The Sm domain-containing protein from Archaea offered a site built mostly of strands and loops, with mixed chemistry. A binder had to accommodate backbone groups seeking hydrogen bonds, a glycine-rich loop carrying an aspartate, and nonpolar side chains interspersed with polar ones. All structures and outcomes below were computed by prediction, and none was confirmed by experiment.

Target sequence: MGMESLLEKVLKEWKGHKVAVSVGGDHSFTGTLEDFDEEVILLKDVVDVIGNRGKQMLIGLEDINWIMLLE

Starting minibinder, 84 residues: SKYDIEIRSGRNLNNNIVFSAKIFDGDTTYIVTLVILKSGEERVYYFKQDKEGTIVQISKKELDFDEVEIRVEGDKVILKVIKQ

Here is the predicted structure of the unmutated complex.
Amino acid sequence: MGMESLLEKVLKEWKGHKVAVSVGGDHSFTGTLEDFDEEVILLKDVVDVIGNRGKQMLIGLEDINWIMLLE
Amino acid sequence: SKYDIEIRSGRNLNNNIVFSAKIFDGDTTYIVTLVILKSGEERVYYFKQDKEGTIVQISKKELDFDEVEIRVEGDKVILKVIKQ
């Protein structure tokens, strides 16, 4: 049982908002931050940088290089 | 086997060239994305999308194909997809 991390605090604050998330540093997705737990985040209405779309995407917390609040 | 394949291209936030191949295989779609770094280094990312629309990142070995290759050859991008 640990203290709440900065990432967890940010995810709580940004839940429901549009974000951009990097996977691997040079590829990213945008979507609405729908939910998260200690292992993954869930994005909804996802699109990557060149227009590939998905209804949702699970991204492992260990695979996030950066996350950016868009709206 | 016959597959529908969609190709997209564009640039990422660092203005690197990006290509992707979306390969439709029944209820599963695979997305193979090539990023060409300014150094000329090529990075390839693999994703799987189920019929519910959920995308997850996977490794190359998790592709259900005998061969998947995406690479730069001269001024062209070459895509090879083989499944028995």
């Amino acid at each position: 049982m640990g203290m709440e991390s900065l990432l967890e605090k940010v995810l709580k604050e940004w839940k429901g908002h549009k974000v951009a998330v990097s996977v691997g540093g040079d590829h990213s997705f945008t979507g609405t931050l729908e939910d998260f737990d200690e292992e993954v985040i869930l994005l909804k209405d996802v699109v990557d940088v060149i227009g590939n779309r998905g209804k949702q995407m699970l991204i492992g917390l260990e695979d996030i290089n950066w996350i950016m609040l868009l709206e | 086997s016959k597959y529908d394949i969609e190709i997209r291209s564009g640039r990422n936030l660092n203005n690197n060239i990006v290509f992707s191949a979306k390969i439709f295989d029944g209820d599963t779609t695979y997305i193979v994305t090539l990023v060409i770094l300014k150094s000329g280094e090529e990075r390839v990312y693999y994703f799987k999308q189920d019929k519910e629309g959920t995308i997850v990142q996977i490794s190359k070995k998790e592709l259900d194909f005998d061969e998947v290759e995406i690479r730069v050859e001269g001024d062209k991008v070459i895509l090879k997809v083989i499944k028995q």

In the starting model, binder strand 5 paired with the target backbone at Lys55, Gln56 and Leu58. Strands 3 and 4 covered the target stretch from Val23 to Phe29, while strands 1 and 2 met target Ile50 and Asn52. Each mutant was made from the best design so far, called the reference, and ranked against it.

V35K changed binder Val35, which lay on strand 3 against target Asp26. The predicted binding outcome, with the starting design as the reference, was a large loss. The mutant could not be placed reliably on the target. A nearby aspartate evidently did not guarantee a useful salt bridge, perhaps because lysine was costly to desolvate here.

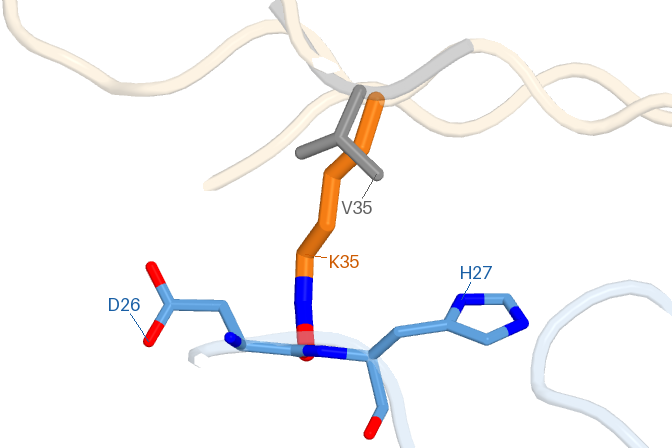
V35K beside target Asp26 and His27, with the old side chain gray, the new one orange and target residues blue. Here and below, any dashes link polar atoms that lie close in one sampled model; some don't hold up in repeat predictions, and the text doesn't count them.

R8E/L37K replaced binder Arg8, which touched target Ile50 and Gly51 and hydrogen-bonded to Asn52, and binder Leu37, which rested against target Asp26. Computed affinity fell relative to the reference. No dependable docking emerged, and the charge reversal on strand 1 could not be separated from the added charge on strand 3.

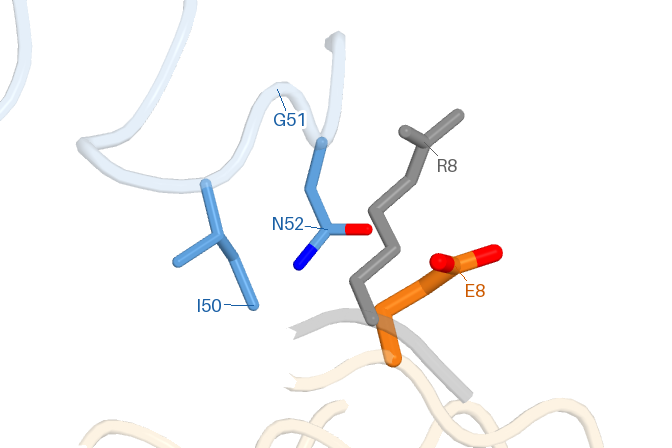
R8E near target Ile50, Gly51 and Asn52.

Y45F/T54K altered two binder hydrogen-bond partners. Tyr45 on strand 4 bonded to target Asp26 and the Gly24 backbone while touching His27, and Thr54 on strand 5 bonded to target Gln56. Modelled binding went down sharply. The arrangement of the complex became uncertain, and the missing tyrosine hydroxyl, the new lysine or both could have been responsible.

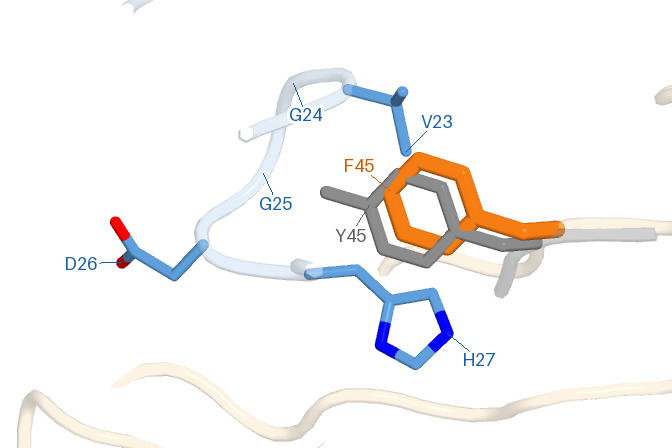
Y45F with the target stretch from Val23 to His27.

T33Q/L37R lengthened two side chains on binder strand 3, where Thr33 had touched target His27 and Leu37 had touched target Asp26. This mutant was expected to bind far less strongly. It had no well-defined position on the target. Crowding by the longer polar residues was plausible, although neither mutation was tested alone.

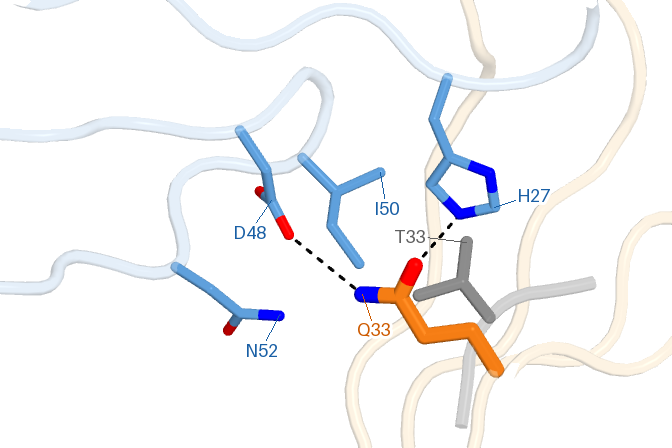
T33Q among target His27, Asp48, Ile50 and Asn52.

F19Y/Q57L changed binder Phe19 on strand 2, which grazed target Ile50, and binder Gln57 on strand 5, which only just reached target Val23 and Asp63. The predicted outcome was a gain, and the mutant became the reference. Tyr19 remained marginal, whereas Leu57 settled against Val23 and Asp63. That closer fit made the leucine the likelier contributor, but the pair was not separated.

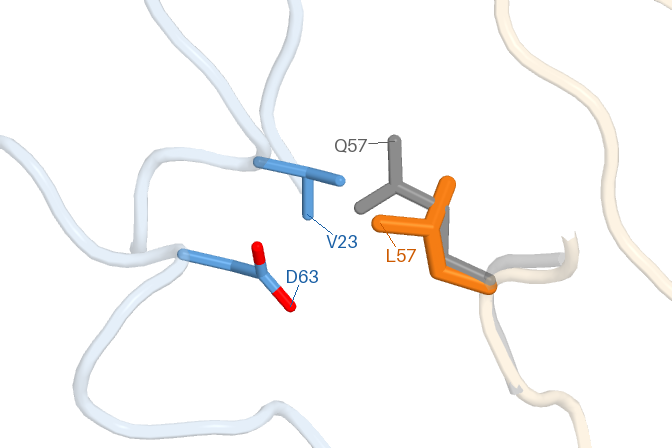
Q57L beside target Val23 and Asp63.

F47Y added a hydroxyl to binder Phe47, a strand 4 residue nestled among target Val23, His27, Phe29 and Met57. Predicted affinity fell. Tyr47 gained a hydrogen bond to His27 but lost Val23, and a contact that the reference made between binder Ile31 and target Asn52 disappeared. This largely nonpolar patch probably suited an unsubstituted ring better.

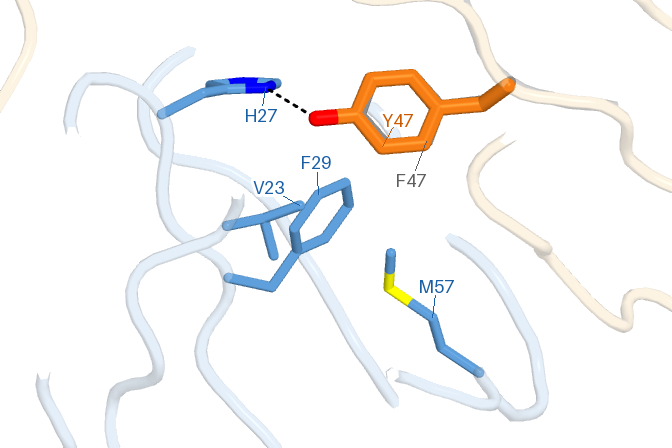
F47Y among target Val23, His27, Phe29 and Met57.

R8Q shortened and neutralized binder Arg8, which lay along target Ile50 and Gly51 and bonded to Asn52. Computed binding went down. Gln8 kept the hydrogen bond but lost the other contacts, although binder Ser20 now touched Ile50. Arginine's reach, and possibly its charge, seemed to matter beyond the bond itself.

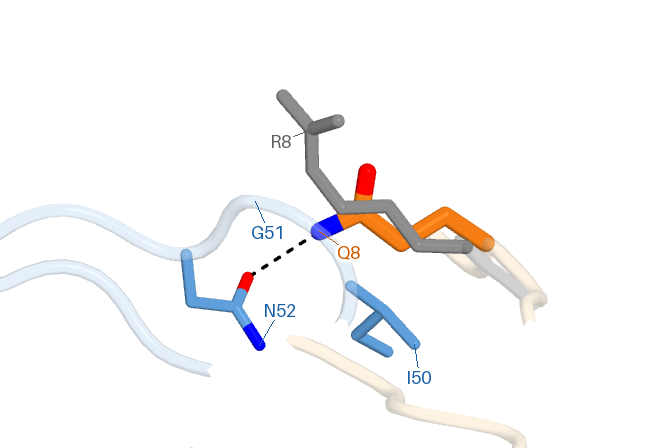
R8Q next to target Ile50, Gly51 and Asn52.

V18H put an imidazole on binder strand 2, where Val18 had touched target Ile50. The mutant was predicted to bind less strongly. His18 kept Ile50, reached target Val49 and hydrogen-bonded to target His27. However, binder Arg8, Asn12 and Leu13 lost their respective contacts with target Gly51, Asp26 and Trp66, suggesting that the ring was accommodated at its neighbors' expense.

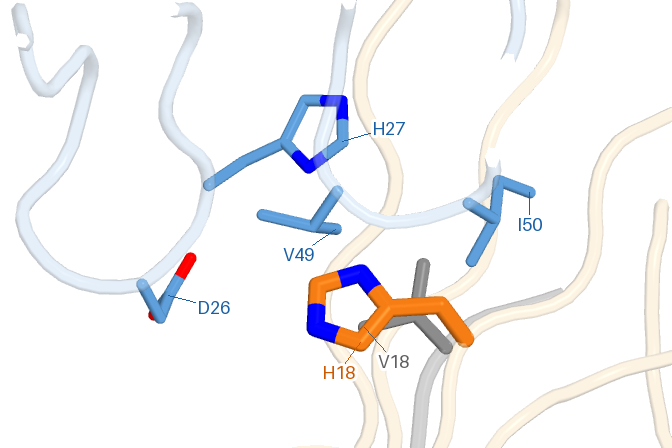
V18H with target Asp26, His27, Val49 and Ile50.

V18M replaced the same valine, beside target Ile50, with a flexible nonpolar chain. The computed outcome was a wash, and valine stayed. Met18 lay against target His27 and Val49 while binder Ser20 picked up Ile50, apparently an even exchange of contacts.

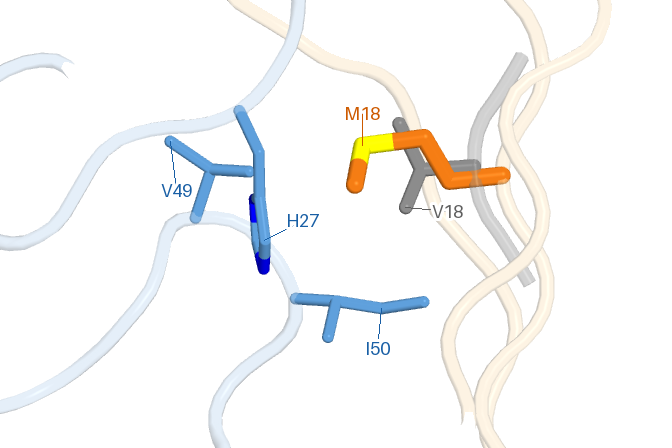
V18M with target His27, Val49 and Ile50.

Q49R changed binder Gln49 on strand 4, which hydrogen-bonded to the backbone of target Arg53. Predicted affinity stayed level, leaving the reference unchanged. Arg49 preserved the bond, which either side chain could presumably donate. Elsewhere, binder Val56 gained contact with target Leu58, while binder Arg8 slipped off target Ile50 and Gly51.

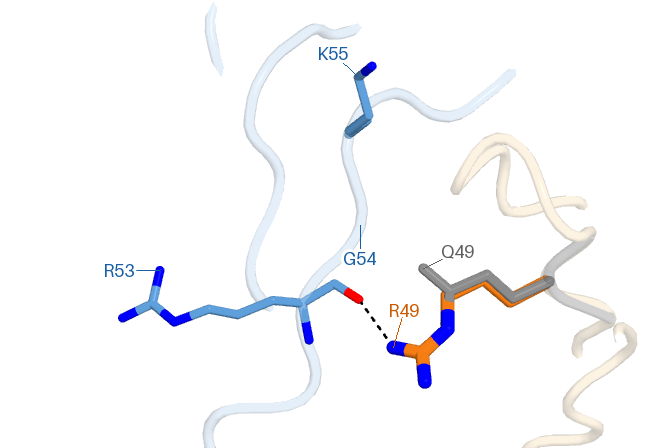
Q49R alongside target Arg53, Gly54 and Lys55.

I17P introduced proline on binder strand 2 in place of Ile17, which had no persistent contact with the target. Modelled binding went up, and the mutation was carried forward. Pro17 did not engage the target either, so contacts did not explain the gain. Proline often disrupts strands, but here its restricted backbone may have favored a useful local shape.

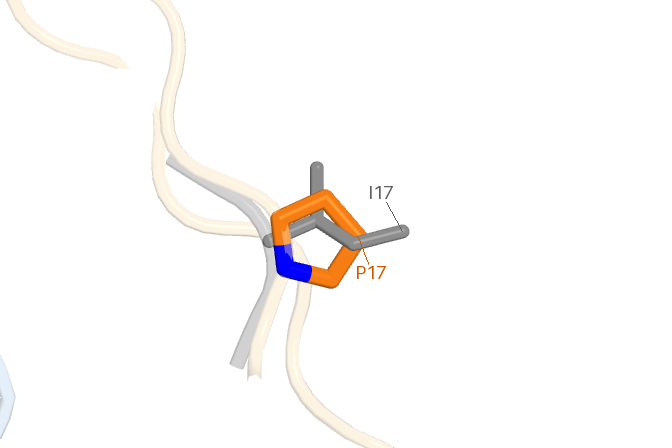
I17P, with no target residue close enough to be drawn.

L79V shortened binder Leu79 on strand 7, which made no regular contact with the target. The mutant was expected to bind more strongly and became the reference. Val79 also stayed out of the interface. Valine's preference for strands, or altered packing within the binder, offered only a tentative explanation.

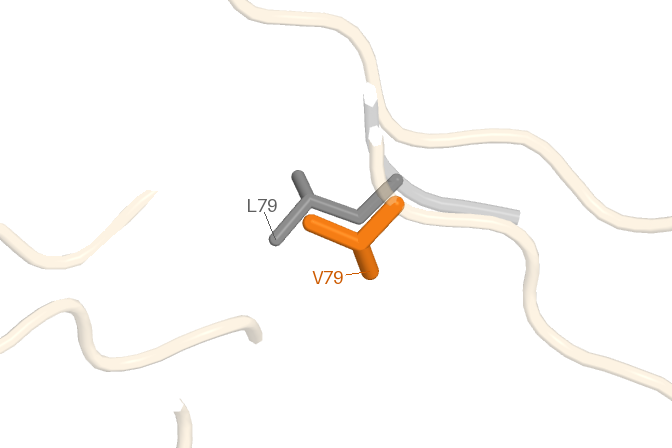
L79V, with no target residue in drawing range.

V35Y/Y45L changed binder Val35, which touched target Asp26, and binder Tyr45, which bonded to that aspartate and lay against target Gly24 and His27. The predicted outcome was essentially a tie, and neither mutation was kept. Tyr35 bonded to the target Gly25 backbone and touched Asp26 and His27, while Leu45 retained Gly24 and His27. Asp26 lost its salt bridge to binder Arg43 but gained hydrogen bonds from binder Asn12, Asn14 and Asn16. One polar network seemed to substitute for another, and position 35 could hold a large residue, at least alongside a smaller one at 45.

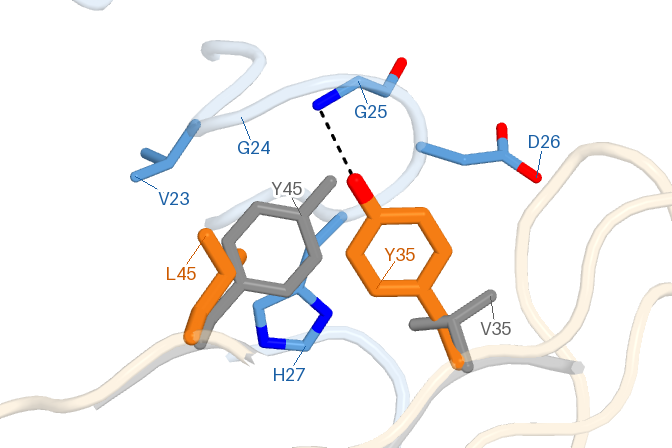
V35Y/Y45L along the target stretch from Val23 to His27.

I55W enlarged binder Ile55 on strand 5, which touched target Gly54 and Met57 and paired through its backbone with Gln56 and Leu58. Computed affinity fell. Trp55 kept those interactions and added target Phe29, Asp48, Asn52 and Arg53, and binder Asn12 reached target Val49. The contacts alone did not account for the loss, though the indole may have strained the fit or covered polar groups.

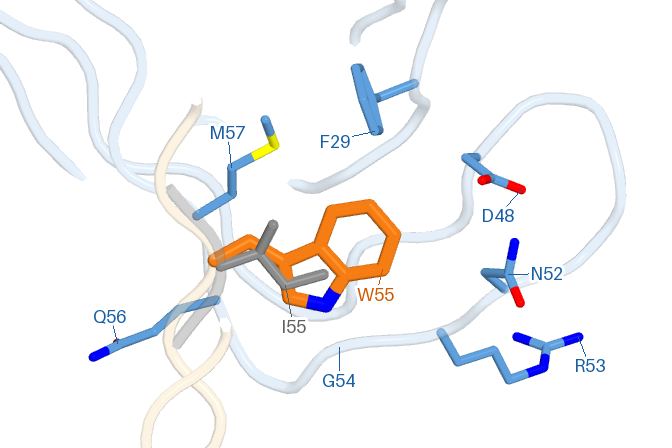
I55W among target Phe29, Asp48, Asn52, Arg53, Gly54, Gln56 and Met57.

Q49N/T54D changed binder Gln49 and Thr54, the respective hydrogen-bond partners of the target Arg53 backbone and target Gln56. Predicted binding went down steeply. Both new residues kept those bonds, but the backbone bond between binder Ile55 and target Leu58 was lost. Asparagine and aspartate are both poor strand formers, so either could have loosened the pairing.

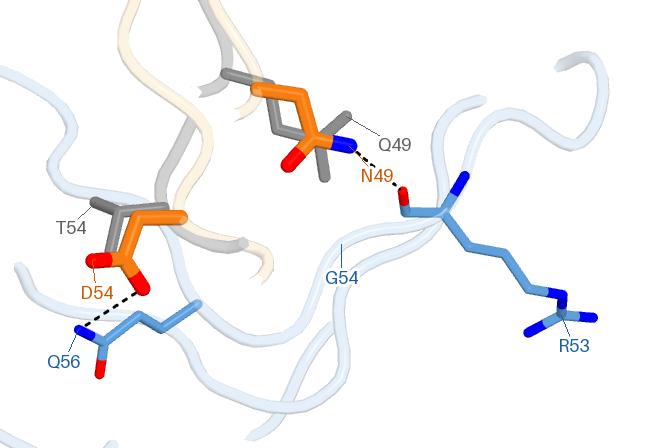
Q49N/T54D near target Arg53, Gly54 and Gln56.

S9F/G10D enlarged binder Ser9 and Gly10, strand 1 residues that only brushed target Ile50. The mutant was predicted to bind much less strongly. Phe9 found no lasting partner, and Asp10 pressed against Ile50. Binder Arg8 lost target Ile50 and Gly51, and binder Leu13 lost target Trp66. A carboxylate against a nonpolar side chain was a plausible cause, but the phenylalanine could also have contributed.

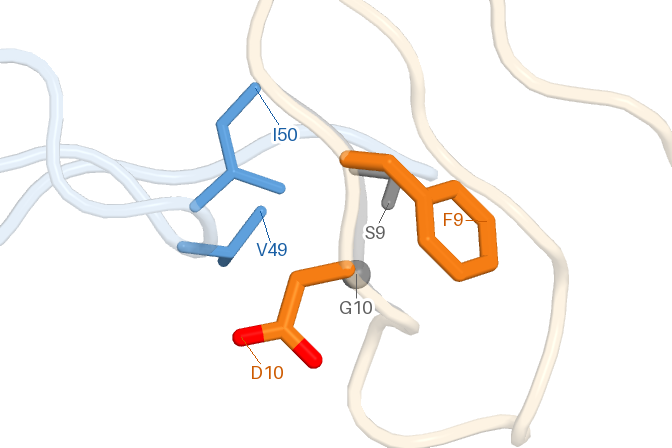
S9F/G10D beside target Val49 and Ile50.

I31H replaced binder Ile31 on strand 3, which leaned against target Asn52. The computed outcome against the reference was a loss. His31 held no consistent target contact, suggesting that the branched aliphatic chain filled this space better than a flat, polar ring.

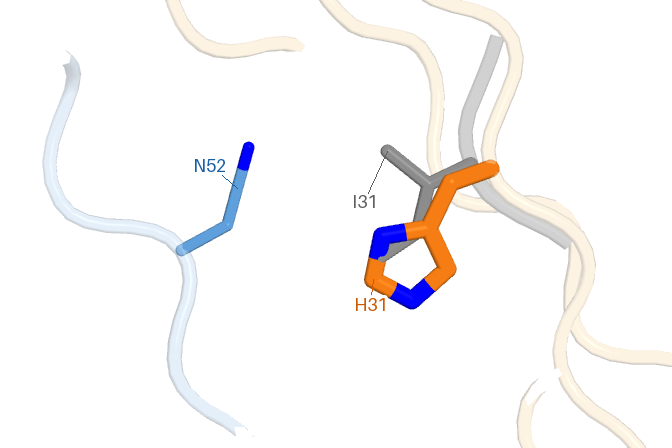
I31H near target Asn52.

R43K exchanged the cation on binder strand 4 that formed a salt bridge with target Asp26. Modelled affinity stayed level, and arginine was retained. Lys43 preserved the bridge and added a hydrogen bond to the target Gly24 backbone, so either positive side chain appeared adequate.

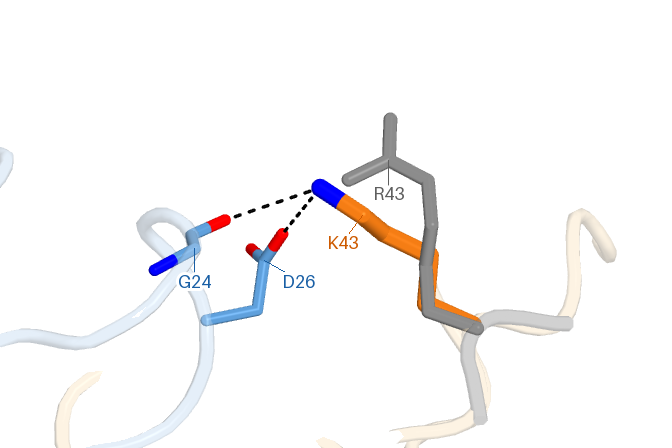
R43K with target Gly24 and Asp26.

Y19R placed a charge at binder Tyr19, which had only glancing contact with target Ile50. Predicted binding stayed put, as did the reference. Arg19 was equally peripheral, which probably explained the tolerance, and binder Arg8 added packing against target Asn52.

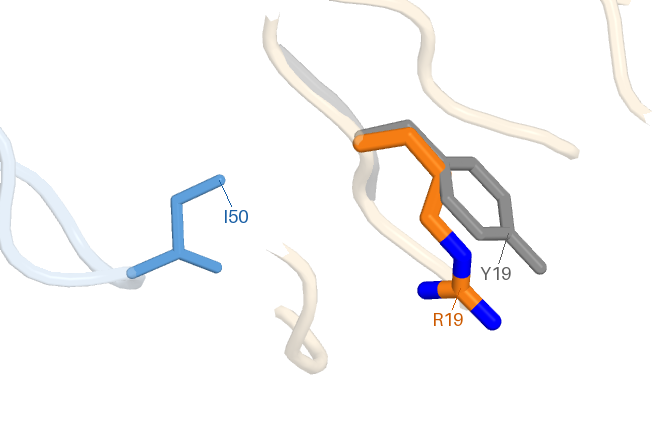
Y19R beside target Ile50.

The best design overall carried I17P/F19Y/Q57L/L79V and ranked far above the start in predicted binding, with a confidently modelled interface.

Final sequence: SKYDIEIRSGRNLNNNPVYSAKIFDGDTTYIVTLVILKSGEERVYYFKQDKEGTIVLISKKELDFDEVEIRVEGDKVIVKVIKQ

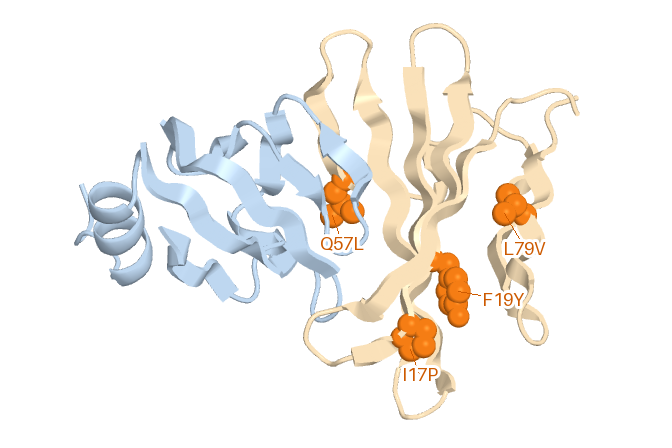
The whole final complex, with the target pale blue, the binder pale orange and side chains that differ from the start as orange spheres.

Taken together, the predictions favored a binder that paired a strand with the target, using the backbones of Gly53 and Ile55 against target Lys55, Gln56 and Leu58. Around that pairing they favored nonpolar side chains of fitting size: binder Phe47 in the patch formed by target Val23, His27, Phe29 and Met57, Ile55 against Met57, and Ile31 against Asn52. Binder Leu57, which arrived together with Tyr19, rested against target Asp63 in the final model. Threonine remained the safest choice at binder position 54, since both double mutants that put a charge there fared far worse.

At target Asp26, the predictions supported arginine or lysine at binder position 43, with Val35, Leu37 and Tyr45 around it, although an alternative network with Tyr35 and Leu45 did about as well. Near target Ile50 and Asn52, they favored binder Arg8, the small Ser9 and Gly10 pair, and valine or methionine at 18. Glutamine or arginine at binder position 49 served the target Arg53 backbone. Away from the interface, Pro17 and Val79 each improved predicted binding, possibly through the binder's own fold.

The predictions argued against lysine at binder position 35, histidine at 18 or 31, tyrosine at 47 and tryptophan at 55. Positive charge at 37 was also suspect, though seen only in double mutants. Extra contacts or hydrogen bonds were no assurance of better predicted binding, particularly when existing ones were given up to make them.